Client: How does a nanobody grip a surface where charged and greasy side chains sit side by side? The site is a helix and its neighbouring strands on cobalamin synthesis protein P47K from Betaproteobacteria, possibly a single domain of it.

The target: MHHHRDDIHSFVFESERAFDPMKLERYIGSLTSVYGPDMLRYKGVLYLDGVDRRVVFQGVHMLAVSDALDPWGTRTPSSKIVFIGRNLPEEAICRGLATCLVR

The starting nanobody: QVQLQESGGGLVQAGGSLRLSCAASGGTFILNLMGWFRQAPGKEREFVAASSRFLGFKYYADSVRGRFTISRDNAKNTVYLEMNSLKPEDTAVYYCAASTPDGTYDPDGDFYDFWGQGTQVTVSS

Modelled complex:
């Protein structure tokens, strides 16, 4: 059998549907509580319902920060979040993020 | 088990100010949402304000926007509500509420896991 190396990989979540800010806040809490040690980096731009500005979100492990940037202006609002980590369950994380989208 | 304790309520004249505090205790925890609700006699409990930990946003009901300010001190697990330009219609029991991150996220569940006992605010004309 081949010798395994650490499984560090990345994946991206994208959506043109806005996030519910309160659902997303709760989900980020659960995500970092469960997977924080293995989330080496995560960063992205968030489209939040009720917020007219682009929101930058980034973190390392359990430590996350956000900041509001310029307005969306003429851009089509969308979220894009990149995750980099060890053995992260991509499908489960993306499904969880999808539950935070408004309809 | 997280316990929330409100303080700072009381009687104040219309136009006055009060500062409510809510301290969380009962173990080692991180609180992601912390907020304030109020309930006047005979009315449904209504949202007042909330502060998010990870996204860093502050949310206000339209009826209090511009008059109330929410803030939090994460080192003390405490949330505050500065209430200015108080009106008789602000008279209510004010409740603190909070959520904690855990591995059992339920997308259909309540936003808040813990509630305080409430503190009375009475605004006289």
């Amino acid at each position: 059998m081949h010798h395994h190396r650490d499984d560090i990989h990345s994946f991206v979540f994208e959506s043109e549907r806005a996030f519910d800010p309160m659902k997303l806040e709760r989900y980020i809490g659960s995500l970092t509580s469960v997977y924080g040690p293995d989330m080496l980096r995560y960063k992205g731009v968030l489209y939040l319902d009720g917020v007219d500005r682009r929101v930058v979100f980034q973190g390392v492990h359990m430590l996350a920060v956000s900041d509001a940037l310029d307005p969306w202006g003429t851009r089509t609002p969308s979220s894009k979040i990149v995750f980099i980590g060890r053995n992260l369950p991509e499908e489960a994380i993306c499904r969880g993020l999808a539950t935070c989208l408004v309809r | 088990q997280v316990q929330l304790q409100e303080s700072g309520g009381g009687l104040v004249q219309a136009g006055g100010s009060l500062r409510l505090s809510c301290a969380a205790s009962g173990g080692t925890f991180i609180l992601n949402l912390m907020g304030w609700f109020r309930q006047a006699p005979g009315k449904e409990r209504e949202f007042v304000a909330a502060s998010s930990r990870f996204l860093g946003f502050k949310y206000y009901a339209d009826s209090v926007r511009g008059r109330f300010t929410i803030s939090r001190d994460n080192a003390k697990n405490t949330v505050y509500l500065e209430m200015n330009s108080l009106k008789p219609e602000d008279t209510a029991v004010y409740y603190c509420a909070a959520s904690t991150p855990d591995g059992t996220y339920d997308p259909d569940g309540d936003f808040y896991d813990f509630w305080g006992q409430g503190t009375q605010v009475t605004v006289s004309s």

Consultant: It has to cover nonpolar groups while leaving polar ones with partners or water. Every structure and outcome here is computed, not measured, with effects judged from a predicted interface. Numbering is sequential along each chain, not an antibody scheme. Each candidate carries swaps in the binder and is compared with the parent, the best design so far.

Client: Does methionine in place of Leu33, in CDR1, cost us any binding?

Consultant: Yes, binding is predicted to drop. Leucine rests against the target's Glu25 and Arg26, whereas methionine yields no reliable docked arrangement. A longer, more flexible chain may fit that spot less well. Leucine stays.

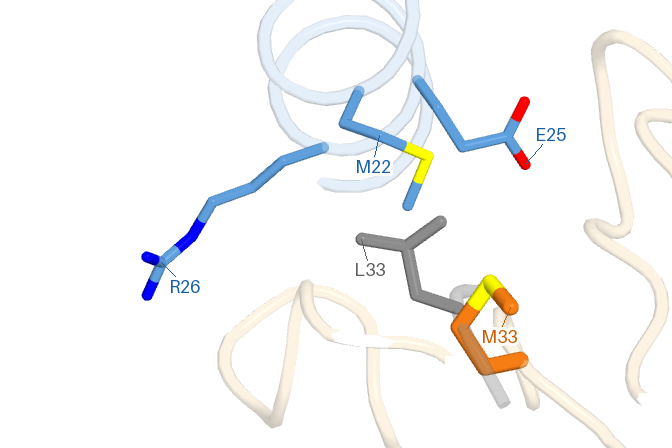
Methionine in place of Leu33 near target Met22, Glu25 and Arg26, with the old side chain gray, the new one orange and target residues blue. Here and below, any dashes link polar atoms that lie close in one sampled model; the text goes by what most predictions agree on, which may be fewer bonds.

Client: Is leucine in place of Tyr59, in CDR2, a downgrade?

Consultant: No, a predicted upgrade, and our new parent. Tyrosine touches target Pro21 and Met22; leucine keeps only Met22. Its neighbours adjust: binder Leu33 reaches Met22, Gly56 gains a backbone hydrogen bond to target Ser66, and binder Phe57 leaves target Val55 and takes over Pro21 from Leu55. The smaller side chain may let the loop settle better.

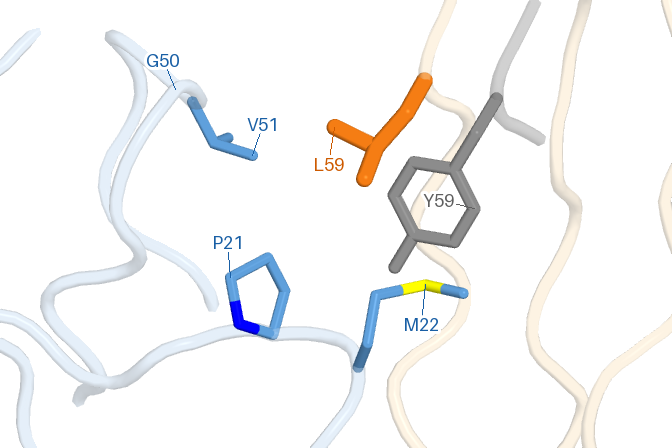
Leucine in place of Tyr59, with target Pro21, Met22, Gly50 and Val51.

Client: How would isoleucine in place of Phe54, in CDR2, with proline in place of Asp102, in CDR3, change engagement?

Consultant: Modelled engagement strengthens, so both carry forward. Isoleucine loses target Gly29 but keeps the packing on Glu25 and Ile28 and the backbone hydrogen bonds to Glu25 and Ser66. Proline retains aspartate's backbone hydrogen bond to target Ser30 and adds packing against Arg26 and Ser30. It may also stiffen the loop, but neither swap can take the credit alone.

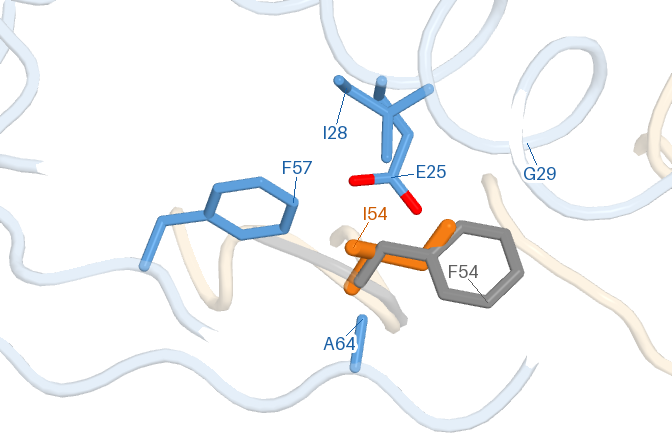
Isoleucine in place of Phe54, with target Glu25, Ile28, Gly29, Phe57 and Ala64.

Client: Does threonine in place of Ser52, in CDR2, make the binder stick better?

Consultant: No, predicted binding is far worse, and we keep serine. It lies against target Glu25 and hydrogen-bonds to it, while the threonine version finds no dependable pose. Threonine has a hydroxyl too, so perhaps its extra methyl is awkward in this parent's loop.

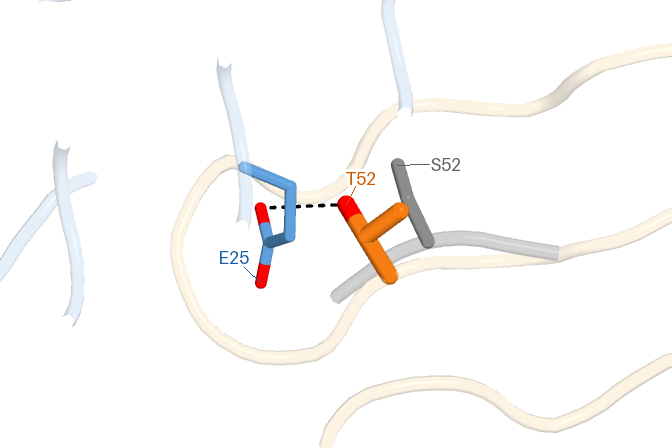
Threonine in place of Ser52, beside target Glu25.

Client: How does aspartate in place of Tyr105, in CDR3, rank against the parent?

Consultant: Far below it in the predictions, so tyrosine stays. The ring lies against target Arg26 and Tyr27, while aspartate makes no lasting contact. Binder Pro102 also loses its packing on Arg26, and binder Asp113 its salt bridge to it. A negative charge near arginine sounds attractive, but it apparently cannot replace a broad surface.

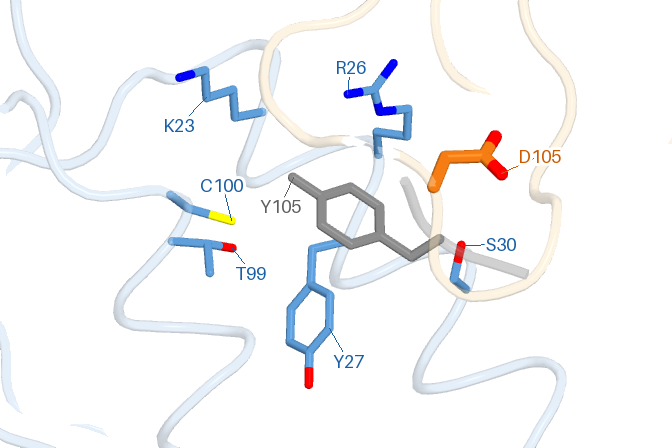
Aspartate in place of Tyr105, with target Lys23, Arg26, Tyr27 and Ser30.

Client: Is there a binding cost to histidine in place of Arg53, in CDR2?

Consultant: No, predicted binding holds about level, and the parent is unchanged. Either residue hydrogen-bonds to target Glu25 through the backbone, which probably explains the tolerance. Binder Ser99 picks up contact with target Arg26, with no evident benefit.

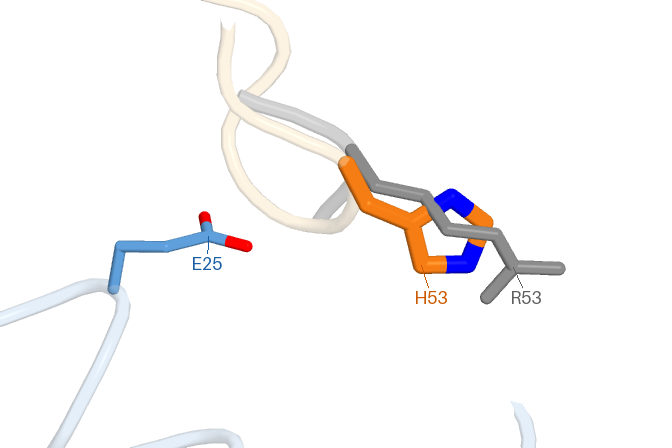
Histidine in place of Arg53, beside target Glu25.

Client: Should we consider valine in place of the binder's Phe57, in CDR2, a downgrade?

Consultant: No, it is computed to be essentially a lateral move, so it is not adopted here. The ring covers target Pro21, Met22 and Glu25; valine touches Val51 instead. Binder Leu55 regains Pro21, and Asn32 hydrogen-bonds to the backbone of target Glu25, which may offset the loss.

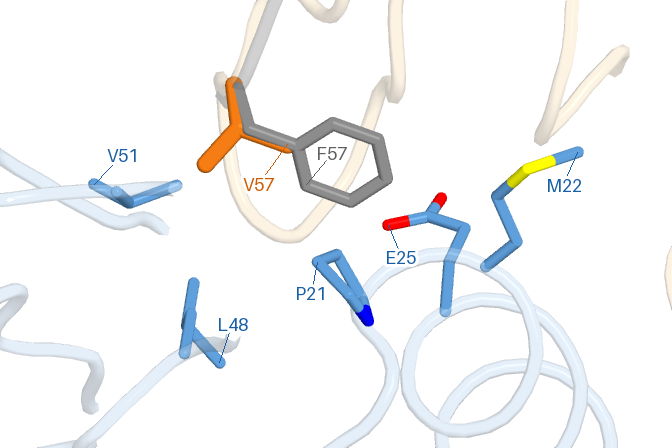
Valine in place of Phe57, with target Pro21, Met22, Glu25, Leu48 and Val51.

Client: What would tyrosine in place of Leu33 do to engagement?

Consultant: It weakens modelled engagement sharply. In this parent leucine nestles among target Met22, Glu25 and Arg26, and with tyrosine the complex has no trustworthy pose. Together with the methionine result, that suggests a space particular about shape. Leucine remains.

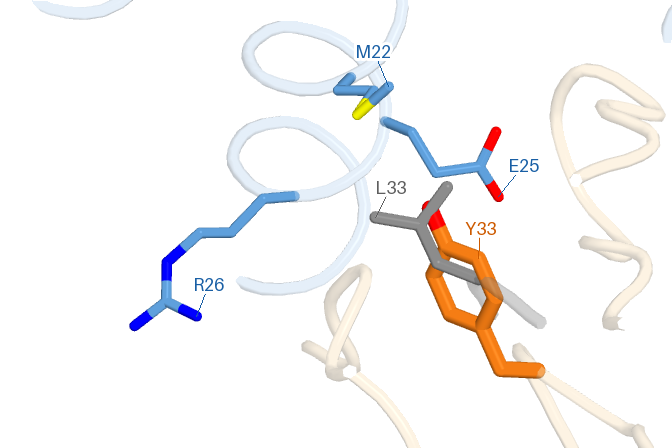
Tyrosine in place of Leu33, with target Met22, Glu25 and Arg26.

Client: Do isoleucine in place of Leu33 and asparagine in place of Ser52 together improve binding?

Consultant: No, they are predicted to make it far worse, and both are dropped. The original residues both touch target Glu25, serine with a hydrogen bond, and the candidate has no convincing pose. Isoleucine branches closer to the backbone and asparagine is larger than serine, so either could disturb the fit.

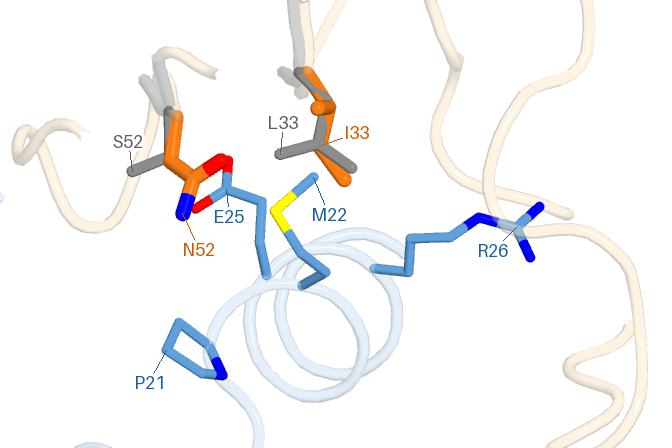
Isoleucine in place of Leu33 and asparagine in place of Ser52, with target Pro21, Met22, Glu25 and Arg26.

Client: Where would you rank tyrosine in place of Leu59 with glutamate in place of Phe111, in CDR3?

Consultant: Far below the parent, as modelled, so neither is kept. Tyrosine regains target Pro21 but undoes an earlier favourable swap. Phe111 packs against target Met22, Lys23 and Arg26; glutamate loses Lys23 and brings its charge close to the target's Asp20. Binder Phe47 gains contact with Met22, but Tyr112 loses it, and Phe57 and Pro102 also shed contacts. Repulsion plausibly contributes, though its share is unknown.

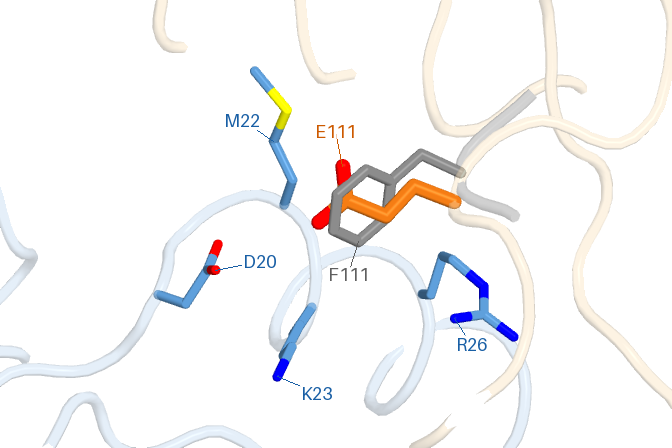
Glutamate in place of Phe111, with target Asp20, Met22, Lys23 and Arg26.

Client: Do we lose binding with threonine in place of Ser52, valine in place of Phe57, threonine in place of Lys58 and isoleucine in place of Gly103?

Consultant: No, we gain predicted binding, and this becomes the parent. Thr52 still packs against target Glu25, without serine's hydrogen bond. Val57 trades the ring's contacts for target Leu48 and Val51, and binder Leu55 picks up Pro21. Position 58 in CDR2 makes no stable contact either way, and 103 in CDR3 only grazes target Ser30 and Val34.

Alone, threonine at 52 fared very badly and valine at 57 was neutral, so context matters. Removing the ring might make room for threonine, but the contacts do not establish the cause.

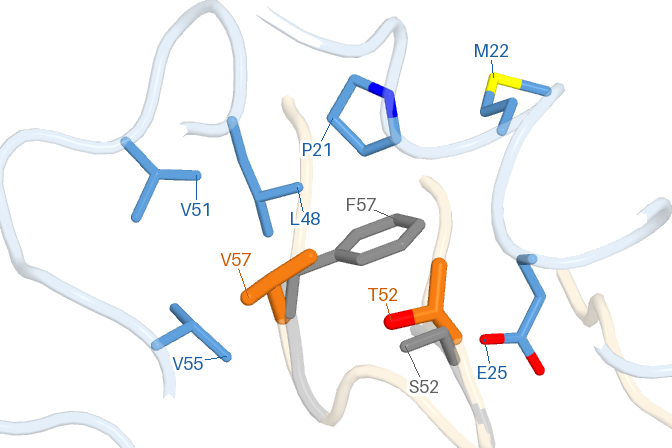
Valine in place of Phe57 and threonine in place of Ser52, with target Pro21, Glu25, Leu48 and Val51.

Client: Is it a downgrade to put glutamate in place of Leu33, arginine in place of Ile54, tryptophan in place of Val57 and valine in place of Tyr105?

Consultant: Yes, a large predicted downgrade, with no credible pose, so the parent stands. Glutamate puts a negative charge where leucine touches target Glu25, and arginine a positive one where isoleucine meets target Ile28 and Phe57. Tryptophan adds bulk by target Leu48 and Val51, while valine removes the ring from target Arg26 and Tyr27. Any of these could be responsible.

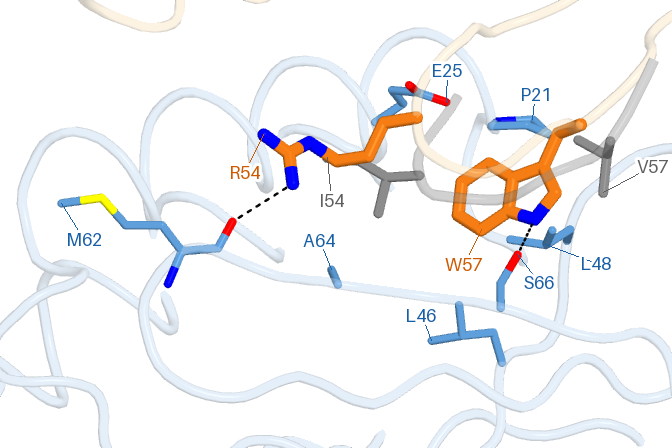
Arginine in place of Ile54 and tryptophan in place of Val57, with target Pro21, Glu25, Leu48 and Ser66.

Client: How does engagement change with phenylalanine in place of both Asn32 and Leu33, glycine in place of Thr52 and serine in place of Tyr105?

Consultant: It is predicted to weaken greatly, and nothing carries forward. No reliable pose emerges. Asn32, in CDR1, hydrogen-bonds to the backbone of target Glu25, which a phenyl ring cannot do. Two rings may crowd the helix, while glycine and serine remove surface that covered target Glu25, Arg26 and Tyr27. The effects cannot be separated.

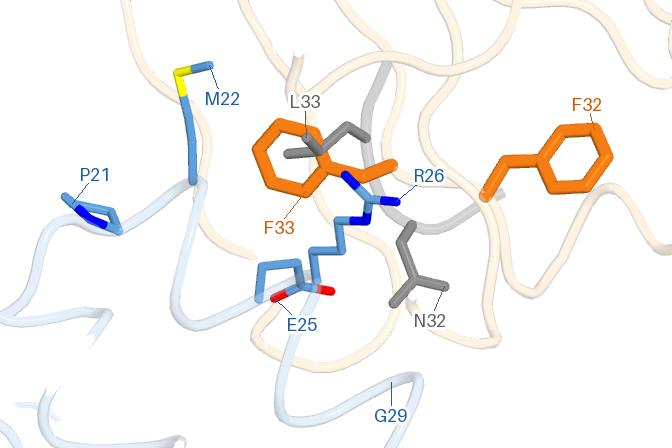
Phenylalanine in place of both Leu33 and Asn32, with target Met22, Glu25, Arg26 and Gly29.

Client: Would it stick better with tyrosine in place of Arg53, phenylalanine in place of Leu55, aspartate in place of Ser99 and alanine in place of Pro102?

Consultant: No, modelled binding is much poorer, without a dependable pose, and we keep the parent. In CDR2, Arg53 and Leu55 make backbone hydrogen bonds to target Glu25, and Leu55 fits against Pro21, Leu24 and Glu25, where a ring may be too bulky. In CDR3, Ser99 hydrogen-bonds to target Arg26, and Pro102 packs on Arg26 and Ser30. With both loops altered, no single culprit can be named.

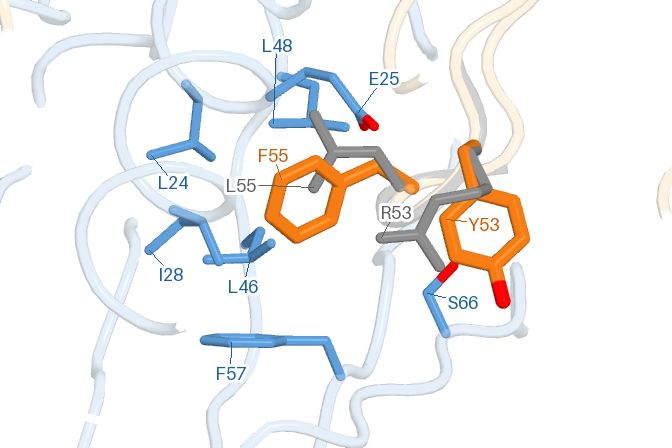
Phenylalanine in place of Leu55 and tyrosine in place of Arg53, with target Leu24, Glu25, Ile28 and Ser66.

Client: How would you rank serine in place of Thr52 with three CDR3 swaps: leucine in place of Thr100, tyrosine in place of Ile103 and alanine in place of Pro107?

Consultant: Below the parent in predicted binding, so all are set aside. Serine packs against target Glu25 without recovering its hydrogen bond. Position 100 loses a faint contact with target Arg26, and 103 still only skims Ser30 and Val34. Proline rests on target Thr99, whereas alanine merely brushes it and Lys23. That loosening may matter, despite a backbone hydrogen bond gained between binder Gly56 and target Ser66, but it is not isolated.

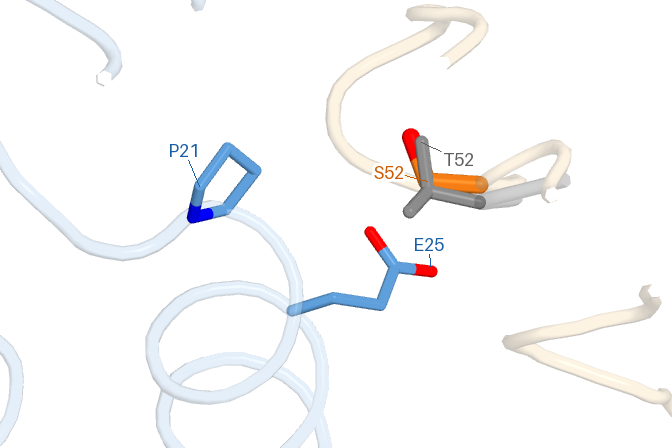
Serine in place of Thr52, with target Pro21 and Glu25.

Client: Does asparagine in place of Tyr105 cost us anything?

Consultant: Yes, some predicted binding is lost, and tyrosine stays. Asparagine keeps contact with target Tyr27 but not Arg26. As with aspartate, a short polar side chain seems unable to cover the arginine as the ring does.

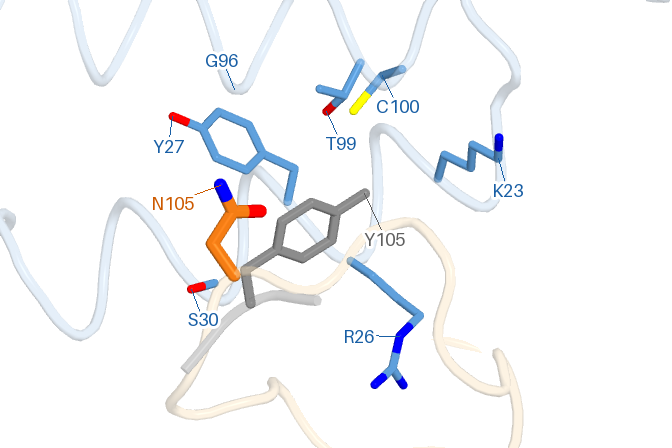
Asparagine in place of Tyr105, with target Lys23, Arg26, Tyr27 and Ser30.

Client: Which design comes out best overall?

Consultant: The current parent, which differs from the start by Thr52, Ile54, Val57, Thr58, Leu59, Pro102 and Ile103. It is predicted to bind far better than the start, and its interface is modelled with confidence.

Its sequence: QVQLQESGGGLVQAGGSLRLSCAASGGTFILNLMGWFRQAPGKEREFVAASTRILGVTLYADSVRGRFTISRDNAKNTVYLEMNSLKPEDTAVYYCAASTPPITYDPDGDFYDFWGQGTQVTVSS

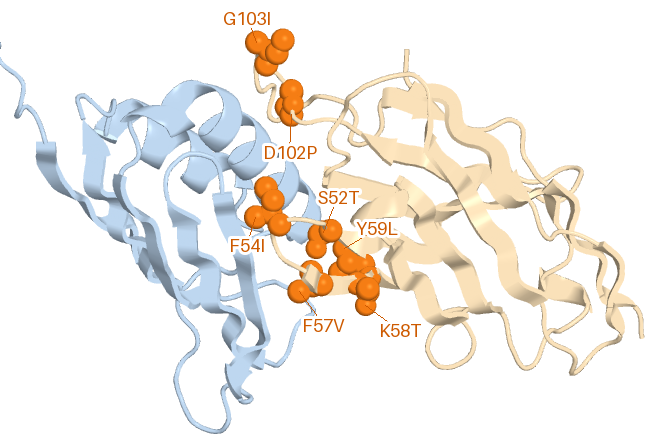
The whole final complex, with the target pale blue, the binder pale orange and the side chains that differ from the start as orange spheres.

Client: So what does this target want from a binder?

Consultant: The predictions favor a close fit around its Glu25 and Arg26. Glu25 takes backbone hydrogen bonds from binder positions 53 to 55, a hydrogen bond to its own backbone from Asn32, and packing from a small residue at 52, where the choice of serine or threonine depends on the other swaps present. Arg26 is flanked by Tyr105, Phe111 and Pro102, with a hydrogen bond from Ser99 and a salt bridge from Asp113.

On the nearby nonpolar surface, they favor modest aliphatic side chains: leucine at binder positions 33, 55 and 59, isoleucine at 54 and valine at 57. Leu33 and Tyr105 have the clearest support from single swaps, while 53 tolerates histidine. The things to avoid are longer or bulkier residues at 33, short polar ones at 105 and, more tentatively, a negative charge at 111 near the target's Asp20.